Target, the iron donor protein CyaY from Alphaproteobacteria: MGFKKGVQGVISLAMSTAPEKPPFDNFLEETFRFIQERLEEELGDTVEIDRTEDTLSIELEDGQHYYLSTMVIRESIGLSSPLSGRRTFYYDKEKNSWLSIRDNSDLYELLGEEFTTLCGATIRFD

Starting design, a 66-residue minibinder: QSYAEKIEELEEKFFDIAYRNASGKEMKEIVEKFKKIVKKYRSYEEIEKEMEAYLKKFLEEKKAAQ

A model of the two together, with the target as the first chain:
């Protein structure tokens, strides 16, 4: 039983215990907070992060930036990446994962691979 | 093509343009403006027109500030 199970564990708990809560808003905030915490743990003050309830802005030392937000019409995350461009991720309840409709890529795997590439150190969001 | 799919296409179009021209702080403002426009107007065409006008003004102001 791990100490941190990432957002998937948190999402599962929230969905099982709080029927009157707006589960998308809650696990969106938990997803963005988790991403921020992992990046700050690994990169410290070499990354500047600004998070709101529905946005996450990440700026690297070299001026490259990532921007994540909820999409307006459907419950999803939009990612703007300097490496992979614009992508939309939908939450798949059976896999408990944020998946891209283009190619079923996993949000956390994509971010882990890209930040590992950009920063030269292994960064994972598991 | 559903209404939600049409709005999603607008969102992807406009945010790709905005991302290529805006800082992270400016992106936050643009995203909030798009949310307000989508809530205020009920047709795809009105939303597109309003967002085009907003982004045109944004881009013109960035050029003038150079």
């Amino acid at each position: 039983m791990g100490f941190k199970k990432g957002v998937q564990g948190v999402i599962s708990l929230a969905m099982s215990t709080a029927p009157e809560k707006p589960p998308f808003d809650n696990f969106l905030e938990e997803t963005f907070r988790f991403i921020q915490e992992r990046l700050e743990e690994e990169l410290g003050d070499t990354v500047e992060i600004d998070r709101t309830e529905d946005t996450l802005s990440i700026e690297l030392e070299d001026g490259q930036h990532y921007y994540l937000s909820t999409m307006v019409i459907r419950e999803s995350i939009g990612l703007s990446s300097p490496l992979s461009g614009r992508r939309t991720f939908y939450y798949d309840k059976e896999k408990n994962s944020w998946l891209s409709i283009r190619d079923n890529s996993d949000l956390y795997e994509l971010l882990g691979e890209e930040f590992t590439t950009l920063c030269g150190a292994t960064i994972r969001f598991d | 093509q559903s209404y939600a799919e049409k709005i999603e296409e607008l969102e992807e179009k406009f945010f790709d343009i905005a991302y290529r021209n805006a800082s992270g702080k400016e992106m936050k403002e643009i995203v909030e403006k798009f949310k307000k426009i989508v809530k205020k107007y009920r047709s795809y065409e009105e939303i597109e027109k309003e967002m085009e006008a907003y982004l045109k003004k944004f881009l013109e102001e960035k050029k003038a500030a150079q």

The site is a β-sheet face and its bordering loops. On the target, H65, Y67, S80, R86 and T88 lie in strands, while one loop presents the hydrophobic M71, V72 and I73 next to R74. The binder's first helix runs from the target's R74 past R86 to H65. Its second helix covers Y67 and V72 and forms salt bridges with the target's D50 and D54.

Every structure and every effect on binding described here is predicted by computation, not measured. Each mutant is compared with the reference, the best design up to that point.

## Mutant 1

E46D leaves predicted binding essentially unchanged. Position 46 is in the binder's third helix, where neither acid makes a lasting contact with the target. Elsewhere, binder K35 stops packing against target V72, at no evident cost. The starting design remains the reference.

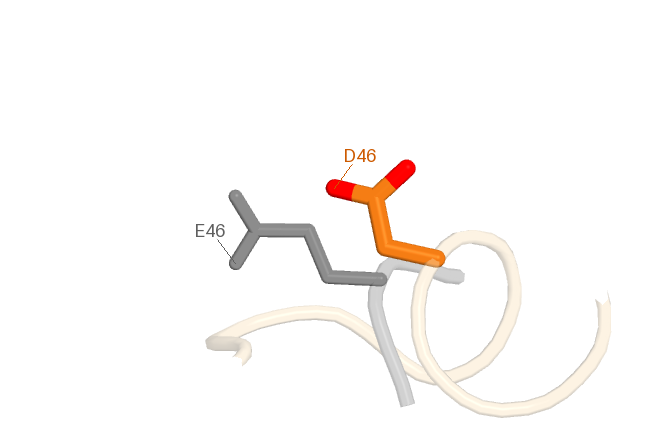
E46D, with no target residue near enough to draw; close-ups show the old side chain in gray, the new one in orange and target residues in blue. In every panel, a dashed line is a polar contact in that particular model; some don't hold up in repeat predictions, and the text doesn't count them.

## Mutant 2

With E11Y, Y19L and K35H, predicted binding is weaker, and the mutant is dropped. In the reference, binder E11 and Y19 hydrogen-bond to the target backbone at V72 and H65 respectively, and K35 pairs with target D54. Leucine cannot make such a bond, and histidine is mostly uncharged. The mutant cannot be placed reliably, however, so its new contacts are unknown.

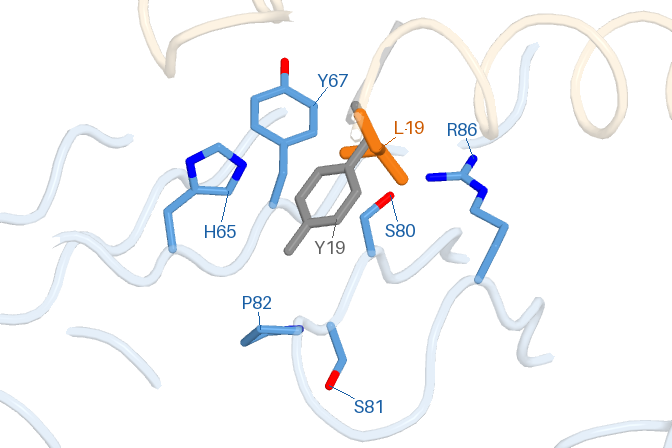
Y19L, overlaid on the reference pose, with target H65, Y67, S80, S81, P82 and R86.

## Mutant 3

The pair K28W and K35L is computed to be unfavorable and is not kept. These second-helix lysines form salt bridges with target D50 and D54. Hydrophobic replacements probably leave that acidic edge without partners, though no dependable pose emerges to confirm it.

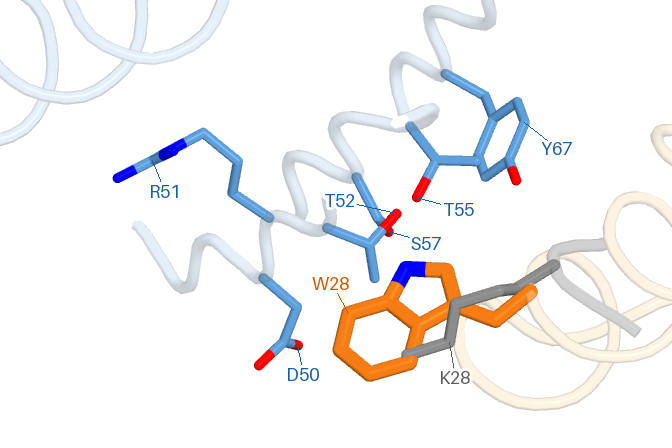
K28W beside target D50, T52, S57 and Y67.

## Mutant 4

E5A, E12G and S23I together reduce predicted binding, so the reference stands. Binder E5 and S23 only graze the target, whereas E12 lies against target R86 and hydrogen-bonds to T88. Glycine removes that side chain and may loosen the first helix, but the pose is uncertain and the other mutations could contribute.

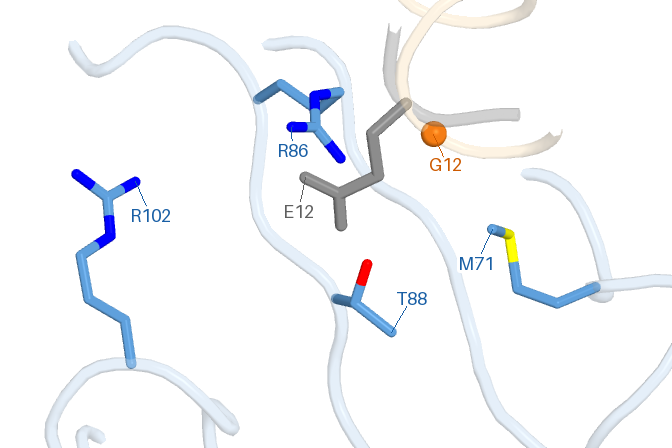
E12G with target M71, R86, T88 and R102.

## Mutant 5

E12S makes no appreciable difference to predicted binding and is not adopted. Serine merely brushes target M71, R86 and T88, giving up the glutamate's packing and hydrogen bond. Those contacts apparently bring the glutamate little net benefit.

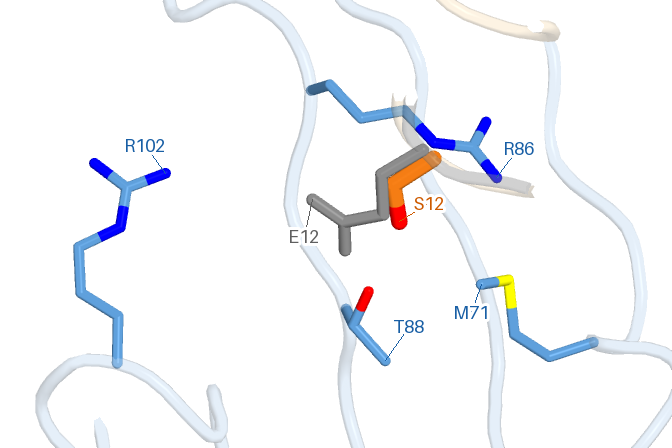
E12S with target M71, R86, T88 and R102.

## Mutant 6

With E12N, predicted affinity rises. Asparagine keeps the packing against target R86 and hydrogen-bonds to both R86 and T88. Its amide can donate and accept, and seems to fit this pair better than the longer glutamate or the smaller serine. This mutant becomes the reference.

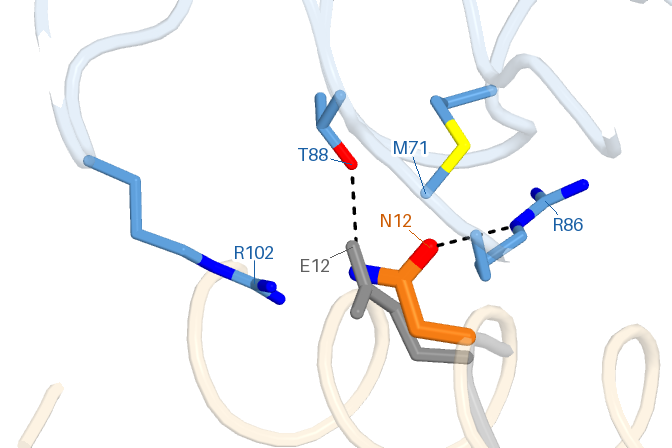
E12N with target M71, R86, T88 and R102.

## Mutant 7

G24D weakens predicted binding and is discarded. The glycine, at the start of the binder's second helix, sits lightly against target S57, H65 and Y67. Aspartate gains packing and a hydrogen bond with S57, so the contacts alone do not explain the loss. There may be too little room for a side chain.

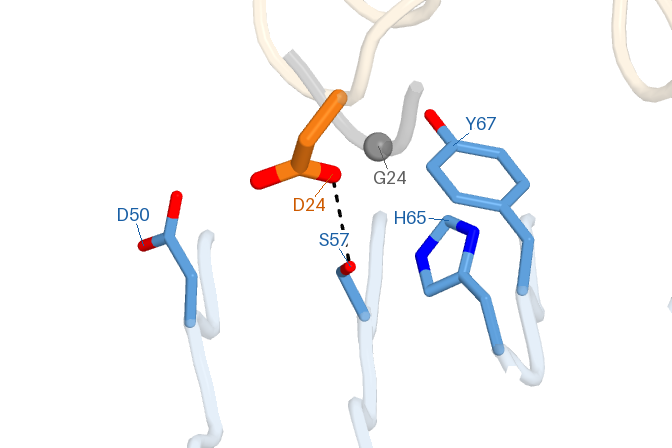
G24D among target D50, S57, H65 and Y67.

## Mutant 8

Combining A4V, E8M and M27V makes predicted affinity fall sharply, and the reference is retained. There, binder A4 rests on target I73 and R74, E8 bonds to R74 and Y90, and M27 lies on Y67. Methionine gives up the salt bridge, and both valines are β-branched, a poor shape for helices. With no trustworthy pose, the cause stays open.

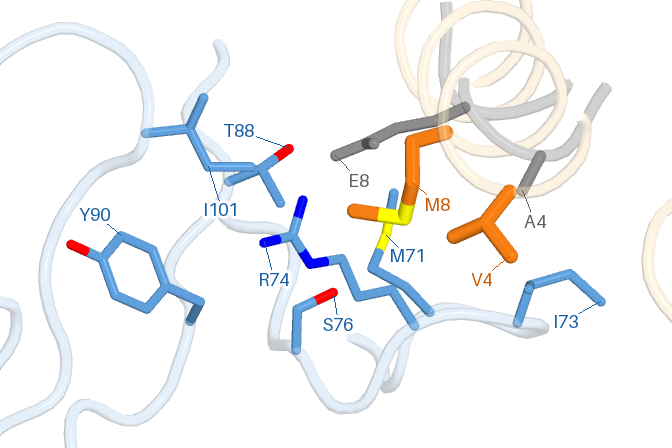
E8M and A4V with target M71, I73, R74, T88 and Y90.

## Mutant 9

For E8W, E11K and F15D, predicted binding is much weaker, and none is kept. The binder's first helix loses the acid paired with target R74, the acid bonded to the V72 backbone and the ring against R86. The new lysine also brings positive charge to an arginine-bearing surface. Any of these could matter, as the binding mode is unresolved.

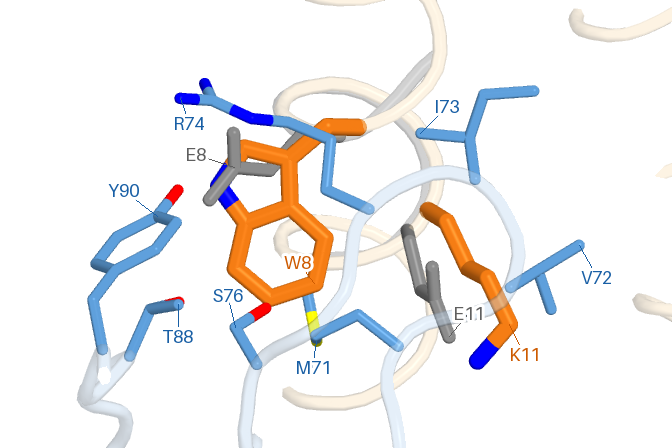
E8W and E11K, overlaid on the reference pose, with target M71, V72, I73, R74 and Y90.

## Mutant 10

E11A, F15L and K35E are computed to be strongly unfavorable, and the mutant is set aside. The binder shifts on the target. Its A11 now meets target R86 instead of M71 and V72, and L15 hardly reaches R86. Binder E35 leaves target D54 and V72 to pack on Y67, hydrogen-bond to S69 and S80, and pair with R86.

These gains evidently fail to repay the shift, which also separates binder E8 from target R74 and costs the packing of Y19 on H65 and M27 on Y67.

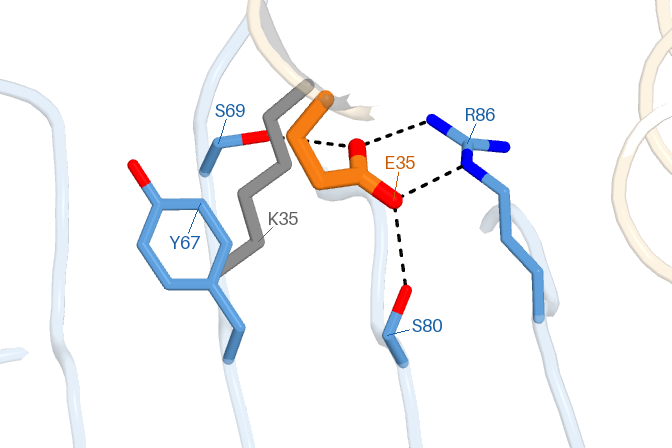
K35E, with the earlier binder overlaid on the new pose, near target Y67, S69, S80 and R86.

## Mutant 11

With E5D, E8L and F15Y, predicted binding is improved, and all three enter the reference. Binder L8 gives up the glutamate's bonds to target R74 and Y90 and packs against M71 and R74, while D5, at a position that barely reached R74, takes over the salt bridge. Y15 keeps the ring on R86 and adds M71.

Elsewhere, binder K35 gains a hydrogen bond to target T70, E32 no longer sits near the like-charged D54, and N12 loses its packing on R86. Covering the hydrophobic M71 while still pairing R74 is a plausible explanation, though no mutation is tested alone.

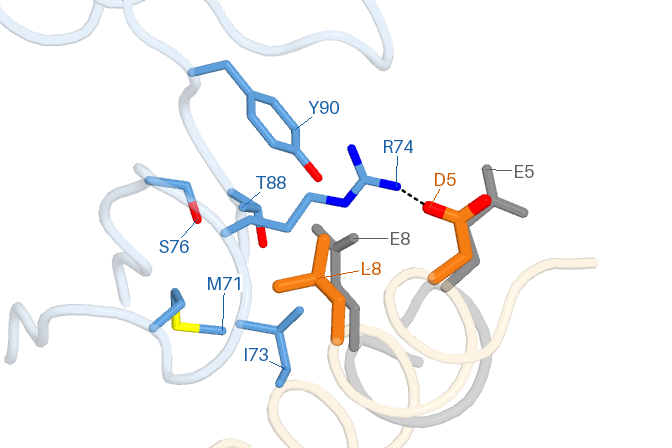
E8L and E5D with target M71, I73, R74, T88 and Y90.

## Mutant 12

L8I, E11W and Y19L reduce predicted binding greatly and are not carried forward. They change the shape of the binder side chain against target M71 and R74, and remove the groups that hydrogen-bond to the backbone at V72 and H65. No reliable pose results. As in mutant 2, an aromatic at 11 accompanies leucine at 19, so their effects cannot be separated.

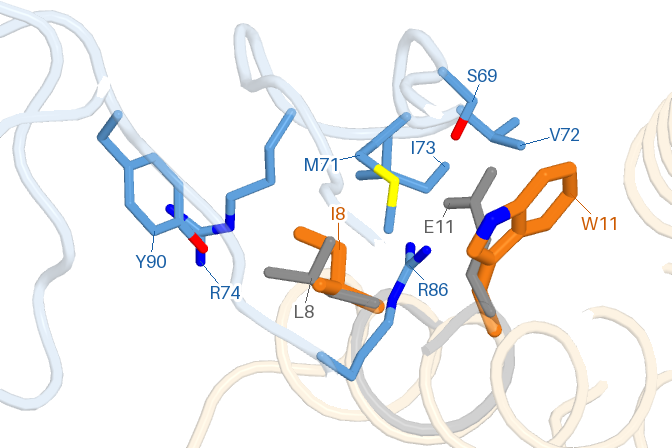
L8I and E11W, overlaid on the reference pose, with target M71, V72, I73, R74 and R86.

## Mutant 13

A4S with Y19H gives stronger predicted binding and becomes the reference. Serine turns a glancing contact into a hydrogen bond with target R74. Histidine preserves the tyrosine's bond to the H65 backbone and its packing on H65 and S80, and adds S81 and P82, suggesting that a compact polar ring suits this corner.

Binder L8 and E11 also gain contacts with target I73, and N12 packs on R86 again, while K28 leaves target T52. Either mutation, or both, may supply the benefit.

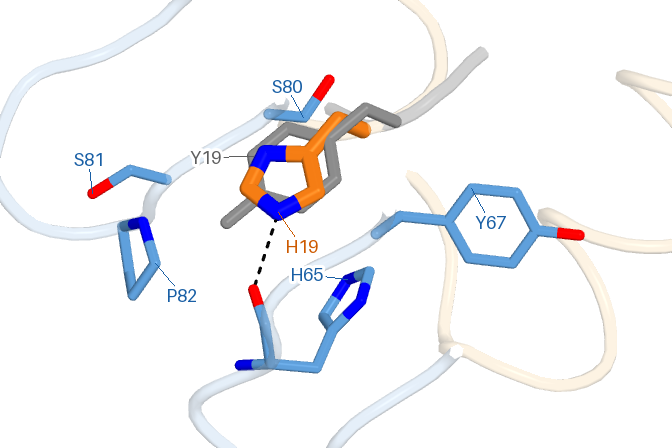
Y19H with target H65, Y67, S80, S81 and P82.

## Mutant 14

With L8F, N12D and H19F, predicted affinity falls, so the reference holds. Binder F8 touches the same target residues as leucine. D12 trades hydrogen bonds to target R86 and T88 for a salt bridge with R86. F19 adds packing on Y67 but cannot bond to the H65 backbone, and binder K35 loses its bond to T70. The lost hydrogen bonds may outweigh the added charge and packing.

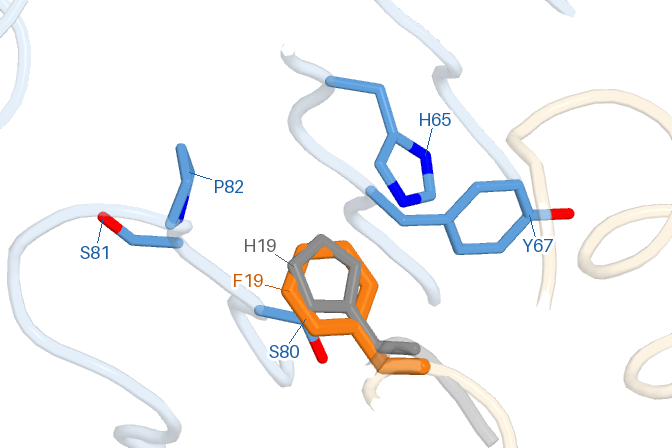
H19F with target H65, Y67, S80, S81 and P82.

## Mutant 15

G24P makes predicted binding far weaker and is dropped. Proline packs against target H65, which glycine only skimmed, but the backbone of binder A22 loses its hydrogen bond to H65. Binder E11 and K28 also lose packing on target V72 and Y67. Taken with G24D, this suggests that the close approach needs glycine's small size or backbone freedom.

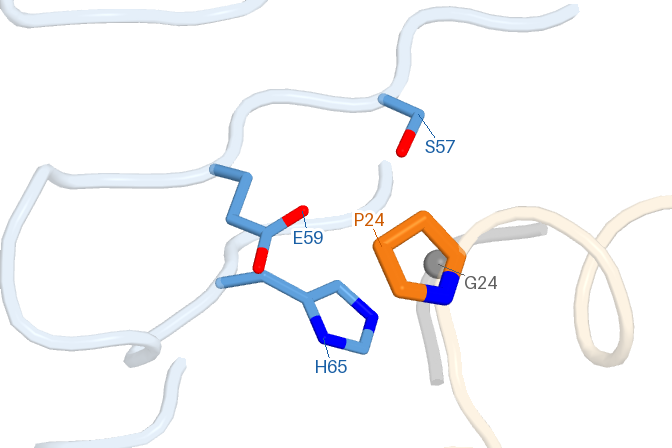
G24P with target S57, E59 and H65.

## Mutant 16

K33A is computed to be about neutral, and the reference is unchanged. Although position 33 is in the binder's second helix, neither lysine nor alanine engages the target consistently.

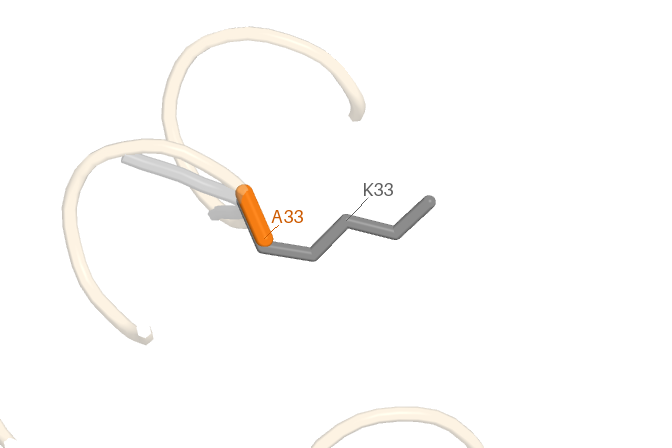
K33A, with no target residue near enough to draw.

## Mutant 17

S23T, V31D and K56Q are computed to be favorable, and all are kept. Binder D31 retains the valine's packing on target Y67 and hydrogen-bonds to Y67 and S69, whose hydroxyls suit a carboxylate. T23 still only grazes target H65, and position 56 remains out of contact. V31D is thus the likeliest contributor, though it is not isolated. The gain comes despite binder L8 losing its packing on target R74 and E11 losing both contacts with V72.

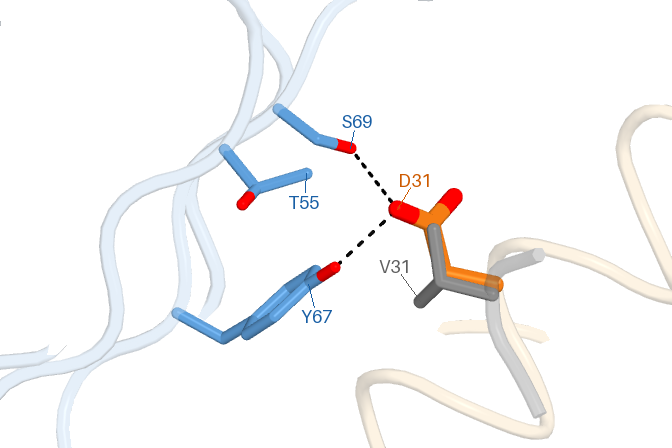
V31D with target T55, Y67 and S69.

## The final design

Mutant 17 is the best design overall, with a confidently modelled interface and much stronger predicted binding than the start. It carries A4S, E5D, E8L, N12 from E12N, F15Y, Y19H, S23T, V31D and K56Q.

Final sequence: QSYSDKILELENKFYDIAHRNATGKEMKEIDEKFKKIVKKYRSYEEIEKEMEAYLQKFLEEKKAAQ

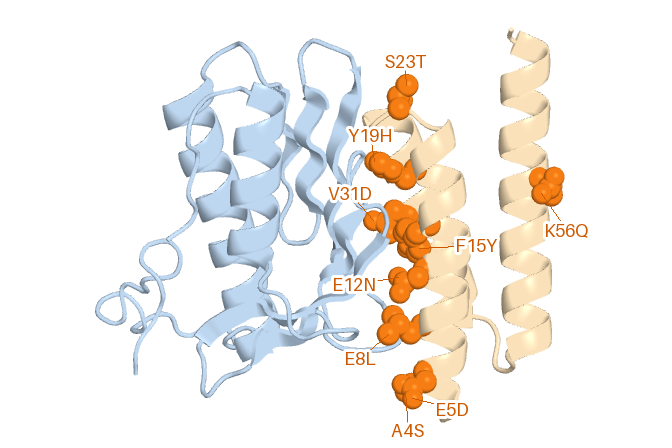
The final complex, with the target in pale blue, the binder in pale orange and side chains that differ from the start as orange spheres.

## What the target wants

Along the binder's first helix, the predictions favor a small hydroxyl at 4 and an acid at 5 for target R74, and aliphatic residues at 7 and 8 over the M71 and I73 patch. They favor asparagine at 12 for target R86 and T88, an aromatic at 15 against M71 and R86, and a polar ring at 19 that can bond to the H65 backbone. Every mutant replacing binder E11 has weaker predicted binding, though each carries other mutations.

Along the second helix, they favor glycine at 24, methionine at 27 on target Y67, lysine at 28 for D50, and aspartate at 31 for Y67 and S69. Binder K35, V38 and K39 cover target V72. Apart from the single mutations at 12 and 24, these preferences rest on combined changes or modelled contacts.

The predictions argue against aspartate or proline at 24 and, less directly, against purely hydrophobic residues at 19 or replacing both lysines at 28 and 35 with hydrophobes. New contacts do not necessarily improve predicted binding, especially when the pose shifts, and the mutations away from the interface at 33 and 46 make little difference.